Substitutions in a minibinder against a HicB-like antitoxin

The target is a HicB-like antitoxin domain-containing protein from the Terrabacteria group.

Target sequence: MTGSDNLRYSLWIRWSEEDQLYIVEVPELPGCKTHGKTYVEAVIQAQDAMDTWIYGHRALGYPIPQPDLYDATDHGPTSALRPAERRS

Starting binder: MKKYNAVIIRIDGKEEVEIFRDLTLDELEKRFDEAFDEAFKHLNNPDFKLGLLFIDEDGNVPFVTSLQGASEREVEVAKRDFKRAVKELRKQ

Folding the sequences together gives this model.
């Protein structure tokens, strides 16, 4: 783990039936995606993927996005919504 | 012709980092294919780690992955995702 800000990025974990793996994305770090056989493995792999993403950006001279931190004034049913599935 | 910057991080007892600037998409694909070939030689080896990242001219990240102790399925999925990203870029 490099940099103190790495641990505060968001994780979005979903099961993939096609791949039979959990897919993990880091929404603040575009393109940052990995996978794991269990929730714990997926989180570990995501931390490694974040390290790679951040290391690469710094090495190439690109900026590092700030994490989207939890804000206690921004919680409730609508703040927890995910992209809606269409209901016909 | 669009150019890409890339980083390959490989740990196999010792950390090795390769930084590439101004690669064509063909050059990028060749280097990442070689890295995936190496990952396939280290399946389920917790001491082997591979990190891959590339960035386009606009600063977008079409692909990044990190594989540690990865199974064959996990390496296959990562490579498929890479090839999908390359295919999308060739449409541009």
């Amino acid at each position: 783990m490099t940099g103190s800000d790495n641990l505060r990025y968001s994780l979005w974990i979903r099961w993939s039936e096609e791949d039979q793996l959990y897919i993990v994305e880091v929404p603040e770090l575009p393109g940052c995606k990995t996978h794991g056989k269990t929730y714990v493995e997926a989180v570990i792999q995501a931390q490694d993927a974040m390290d790679t993403w951040i290391y690469g950006h710094r090495a190439l001279g690109y900026p590092i996005p700030q994490p989207d931190l939890y804000d206690a004034t921004d919680h409730g049913p609508t703040s927890a919504l995910r992209p809606a599935e269409r209901r016909s | 012709m669009k150019k890409y910057n890339a980083v390959i991080i490989r740990i196999d007892g010792k950390e090795e980092v390769e930084i590439f600037r101004d690669l064509t998409l063909d050059e990028l694909e060749k280097r990442f294919d070689e890295a995936f070939d190496e990952a396939f030689k280290h399946l389920n080896n917790p001491d082997f780690k591979l990190g891959l990242l590339f960035i386009d001219e606009d600063g977008n990240v079409p692909f990044v992955t990190s594989l540690q102790g990865a199974s064959e399925r996990e390496v296959e999925v990562a490579k498929r995702d890479f090839k999908r990203a390359v295919k999308e870029l060739r449409k541009q």

Every structure and every change in binding here is computed, not measured.

The binder's strand residue R21 hydrogen-bonds to the backbone of target A59 and rests on L60, while binder L67 grazes target H35 and Q45. Would R21M/L67N tighten or loosen the grip? Loosen it greatly, by prediction. No reliable pose emerges. Losing arginine's hydrogen bond or making a strand position polar could each be responsible.

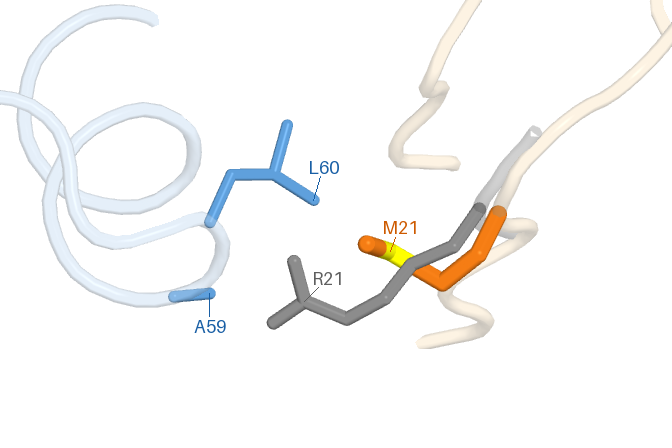
R21M beside target A59 and L60, with the old side chain gray, the new one orange and target residues blue. Only one of the repeated predictions is pictured each time, with dashes for its possible hydrogen bonds; the description keeps to bonds found in a majority of the models.

Binder L53, in the third strand, lies against W53 and G56 of a target helix. What's the verdict on L53P? Unfavorable: weaker predicted binding. Proline touches target T52 and G56 but misses W53, and binder V64 loses target C32. Lacking a backbone NH, proline probably also disturbs the strand.

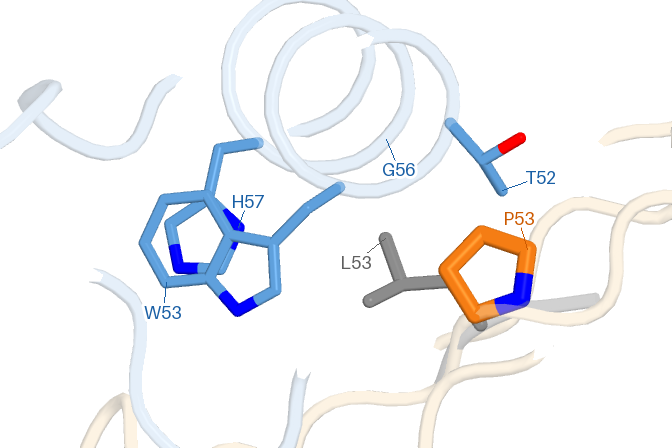
L53P with target T52, W53, G56 and H57.

Imagine L53F/S66R, which changes that same leucine and the fourth-strand serine lying against target D48 and A49. How would its affinity compare? Lower than the running best, as modelled. Phenylalanine adds target H57 and L60, and arginine hydrogen-bonds to T52, but binder K49 loses its salt bridge to target D48 and binder I55 loses L60. The bulkier pair may displace its neighbors.

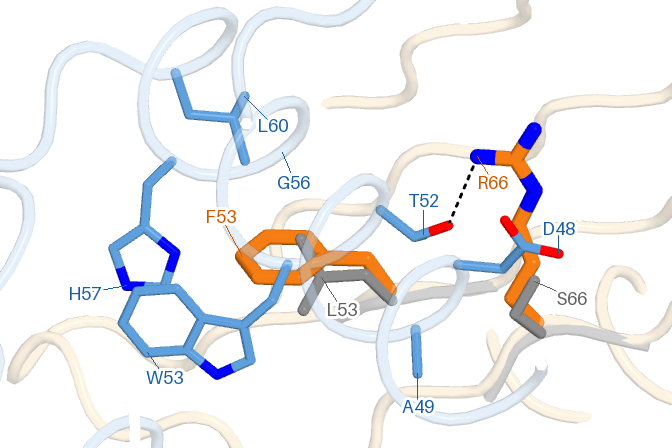
L53F/S66R with target D48, T52, W53, H57 and L60.

The binder's loop residue V61 touches target W53, and its strand residue V64 touches target G31, C32, T52 and W53. Is V61I/V64I a gain, a loss or neutral? A predicted loss. Each side chain grows by only one carbon, yet the complex cannot be placed with confidence, so the contacts offer no explanation.

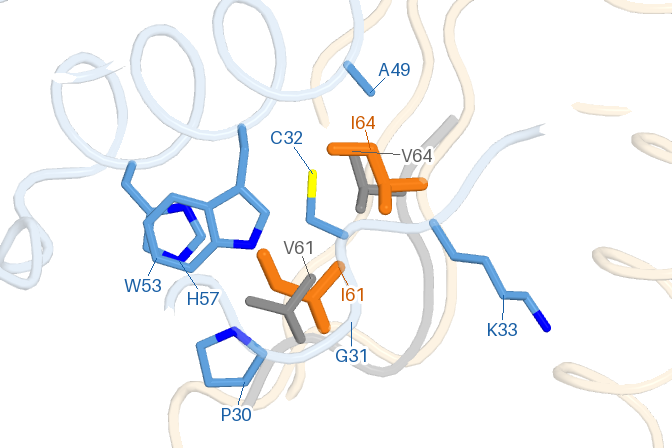
V61I/V64I with target G31, C32, W53 and H57.

Binder K49 forms a salt bridge with target D48, and binder S66 sits against target D48 and A49. Does K49A/S66L cost us anything? Yes, binding is expected to weaken. Both new residues touch target M1, and leucine keeps D48, but the salt bridge is gone. Elsewhere binder I19 gains target A59 and binder V7 loses Y55. The missing charge pair or the larger residue at 66 may be to blame.

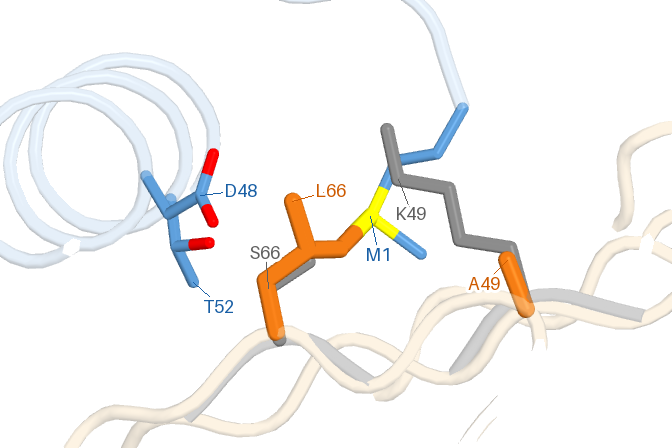
K49A/S66L with target M1, D48 and T52, the old binder laid onto the new pose.

Does R21Q/S66V compromise binding, given that binder R21 meets target A59 and L60, and binder S66 meets target D48 and A49? Yes, in the prediction it does. With no dependable pose, we can only suspect that glutamine is too short to replace arginine, or that branched valine fits poorly.

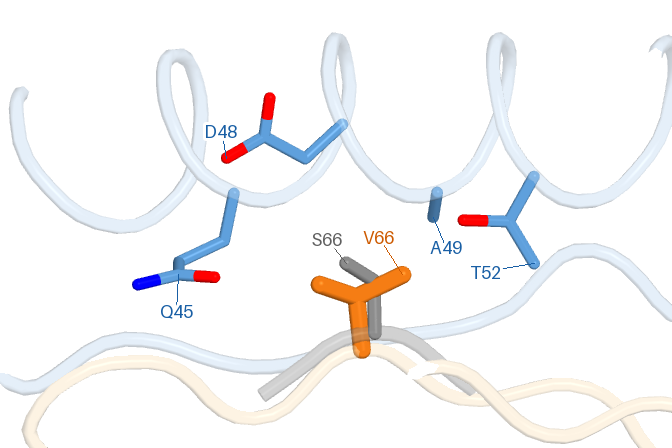
S66V with target Q45, D48, A49 and T52.

Binder I55, in the third strand, nestles against target H57, L60 and Y62. Would I55P tighten or loosen the grip? Loosen it, the model says. Proline keeps L60 and Y62 but lets go of H57, and binder V64 loses target T52. Shorter reach and a strained strand are both plausible causes.

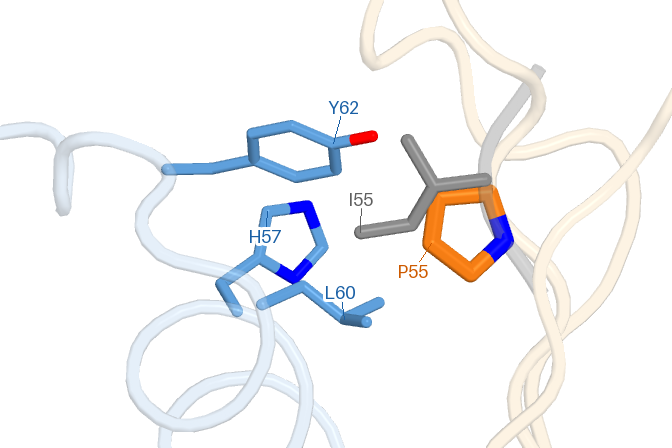
I55P with target H57, L60 and Y62.

What's the verdict on F20L/S66R, where the binder's second-strand F20 only brushes target L60 and its S66 lies on target D48 and A49? Strongly unfavorable: much weaker predicted binding, and no trustworthy pose. Arginine may again crowd position 66, though shrinking F20 could also unsettle the binder's own fold.

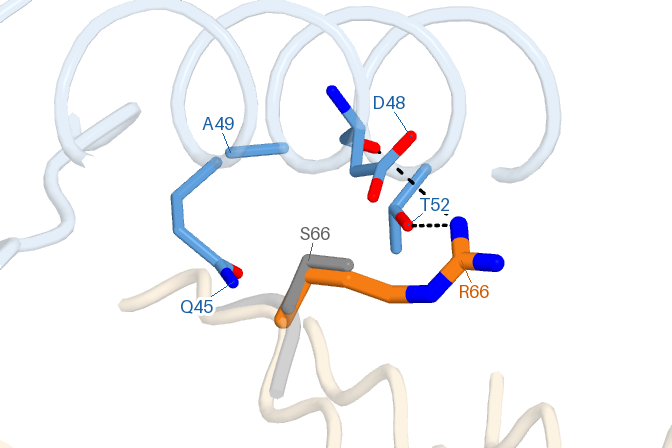
S66R with target Q45, D48, A49 and T52.

Imagine G51R/S66A. The binder's third-strand G51 scarcely reaches target T52, and its S66 still lies on target D48 and A49. How would affinity compare? Higher, by prediction, and this mutant becomes the running best. R51 lies along target D48 and T52 and forms a salt bridge with D48. A66 keeps serine's contacts and adds a backbone hydrogen bond to target T34. Binder G59 gains a backbone hydrogen bond to target H57, although binder V7 loses G56 and L60. Arginine likely fills a gap while alanine lets the strand sit close, but their shares cannot be separated.

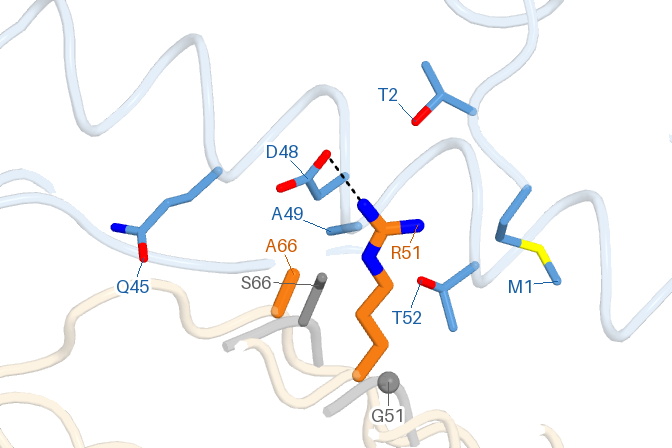
G51R/S66A with target Q45, D48, A49 and T52.

In this new running best, binder V64 touches target C32 and T52. Is V64L a gain, a loss or neutral? A large predicted gain, and we carry it forward. Leucine packs against target A49, T52 and W53, while binder V61 picks up target G31 and binder L53 gives up W53. Leucine branches farther from the backbone than valine or isoleucine, which probably lets it reach into this hydrophobic patch. Here a single substitution earns the credit.

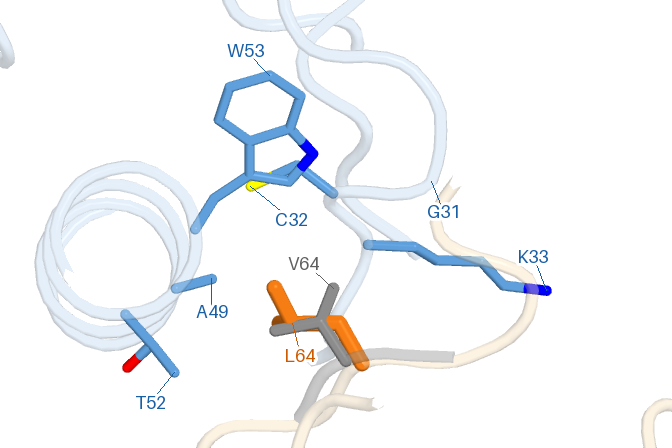
V64L with target C32, A49, T52 and W53.

The binder's loop residue D58 has no lasting contact with the target, whereas its L64 sits against target A49, T52 and W53. Does D58E/L64R cost us anything? Yes, a great deal of predicted binding. No convincing pose remains. Pushing a charge into the hydrophobic patch is the likelier cause, although D58E is not tested alone.

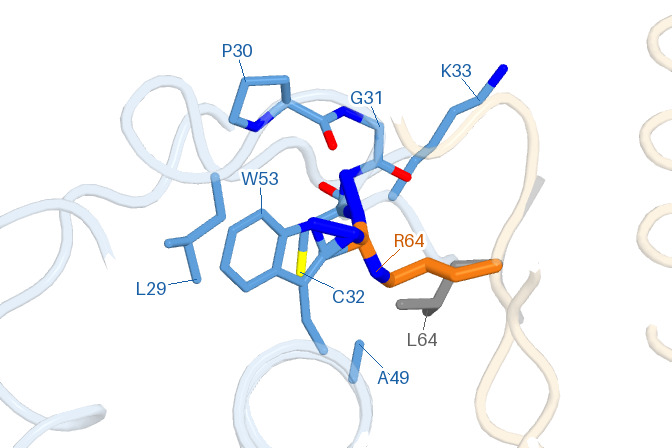
L64R with target C32, K33, A49 and W53.

Binder I55 still touches target H57, L60 and Y62. Does I55R compromise binding? Yes, severely, as computed. Arginine keeps H57 and Y62 but loses L60. Binder V7 trades target Y55 for G56 and L60, and the distant salt bridge from binder D81 to target K33 breaks. The site seems to want a nonpolar side chain that covers all three partners, which neither proline nor arginine does.

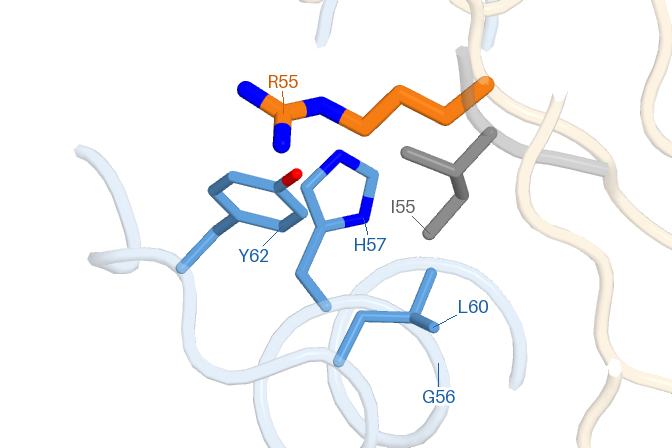
I55R with target G56, H57, L60 and Y62.

Binder R51 pairs with target D48 and touches T52, and binder V61 touches target G31 and W53. Would R51I/V61I tighten or loosen the grip? Loosen it sharply, in the prediction. I51 keeps both neighbors but cannot form a salt bridge, and binder K49 takes over that role. I61 trades target G31 for H57, while binder I55 loses H57 and binder D81 loses K33. Arginine's charge may matter, but V61I has now appeared in two weaker mutants and is also suspect.

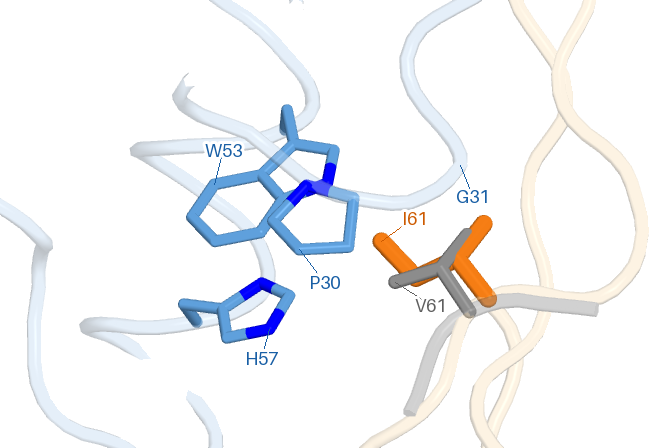
V61I with target P30, G31, W53 and H57.

What's the verdict on L53M/I55M, with binder L53 now touching only target T52, and binder I55 touching target H57, L60 and Y62? Favorable: stronger predicted binding, and both substitutions join the running best. M53 spans target T52, W53 and G56, M55 keeps all three partners, and binder I9 gains target M1. Flexible, unbranched methionine probably molds to the helix surface. The new contacts point toward M53, but neither substitution is isolated.

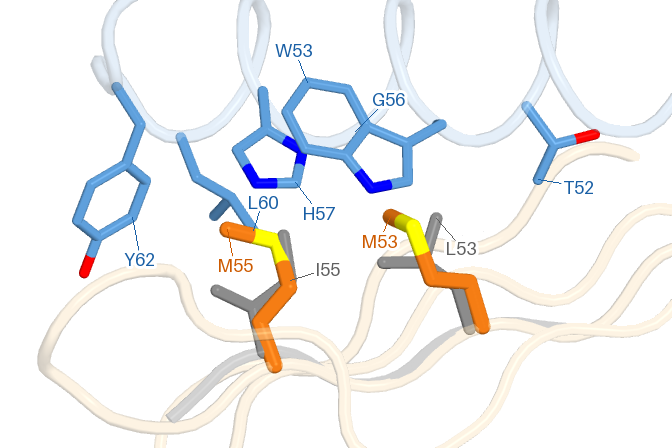
L53M/I55M with target T52, W53, G56, H57, L60 and Y62.

Imagine R80K, in the binder's second helix, where arginine forms salt bridges with the target's loop residues E18 and D19. How would affinity compare? Roughly unchanged in the model, so the running best keeps R80. Lysine makes both salt bridges, and binder D81 comes near the like-charged D19 at no evident cost. Either positive side chain appears to serve.

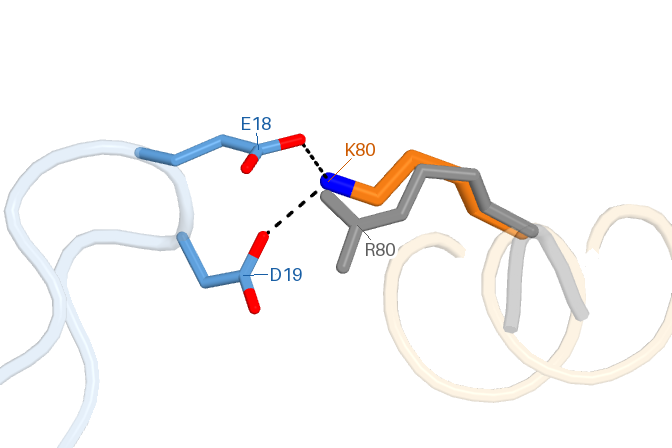
R80K with target E18 and D19.

The binder's first-strand N5 rests on target L60, and its loop residue D56 just skims target Y62. Is N5T/D56N a gain, a loss or neutral? Neutral, as predicted, and neither substitution is kept. Threonine still touches L60, N56 makes no stable contact, and binder I9 loses target M1. These peripheral positions seem to tolerate modest polar swaps.

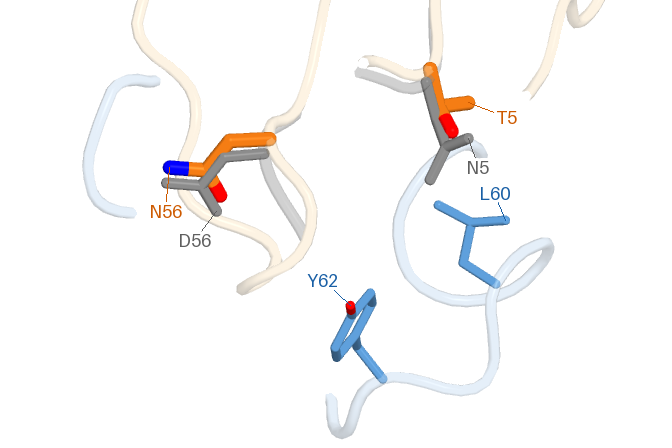
N5T/D56N with target L60 and Y62.

The best design overall carries G51R/L53M/I55M/V64L/S66A. It has a confidently modelled interface and is predicted to bind far more strongly than the starting binder.

Final binder: MKKYNAVIIRIDGKEEVEIFRDLTLDELEKRFDEAFDEAFKHLNNPDFKLRLMFMDEDGNVPFLTALQGASEREVEVAKRDFKRAVKELRKQ

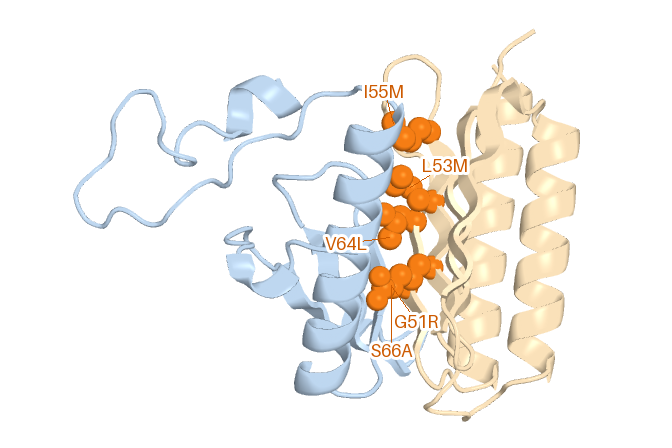
The whole final complex, with the target pale blue, the binder pale orange and the side chains that differ from the start as orange spheres.

So what does this target want from a binder? The predictions favor nonpolar side chains with reach, laid against its helical surface. The clearest case is leucine at binder position 64, which ends up against target C32, A49 and W53. Methionines at binder positions 53 and 55 extend that cover from target T52 to Y62, with valine at binder position 61 alongside. Near target D48, the favored pairing is arginine at binder position 51 for a salt bridge and a small alanine at 66, whose backbone bonds to target T34. The binder's helix complements the target's charges, with R80 (or lysine) and R84 facing the acidic E18 and D19 loop, and D81 facing K33.

The predictions disfavor proline at binder positions 53 and 55, and arginine at 55 and probably 64. On less certain evidence, since each came paired with another substitution, they also argue against enlarging binder position 66, putting isoleucine at 61, or giving up the arginines at 21 and 51.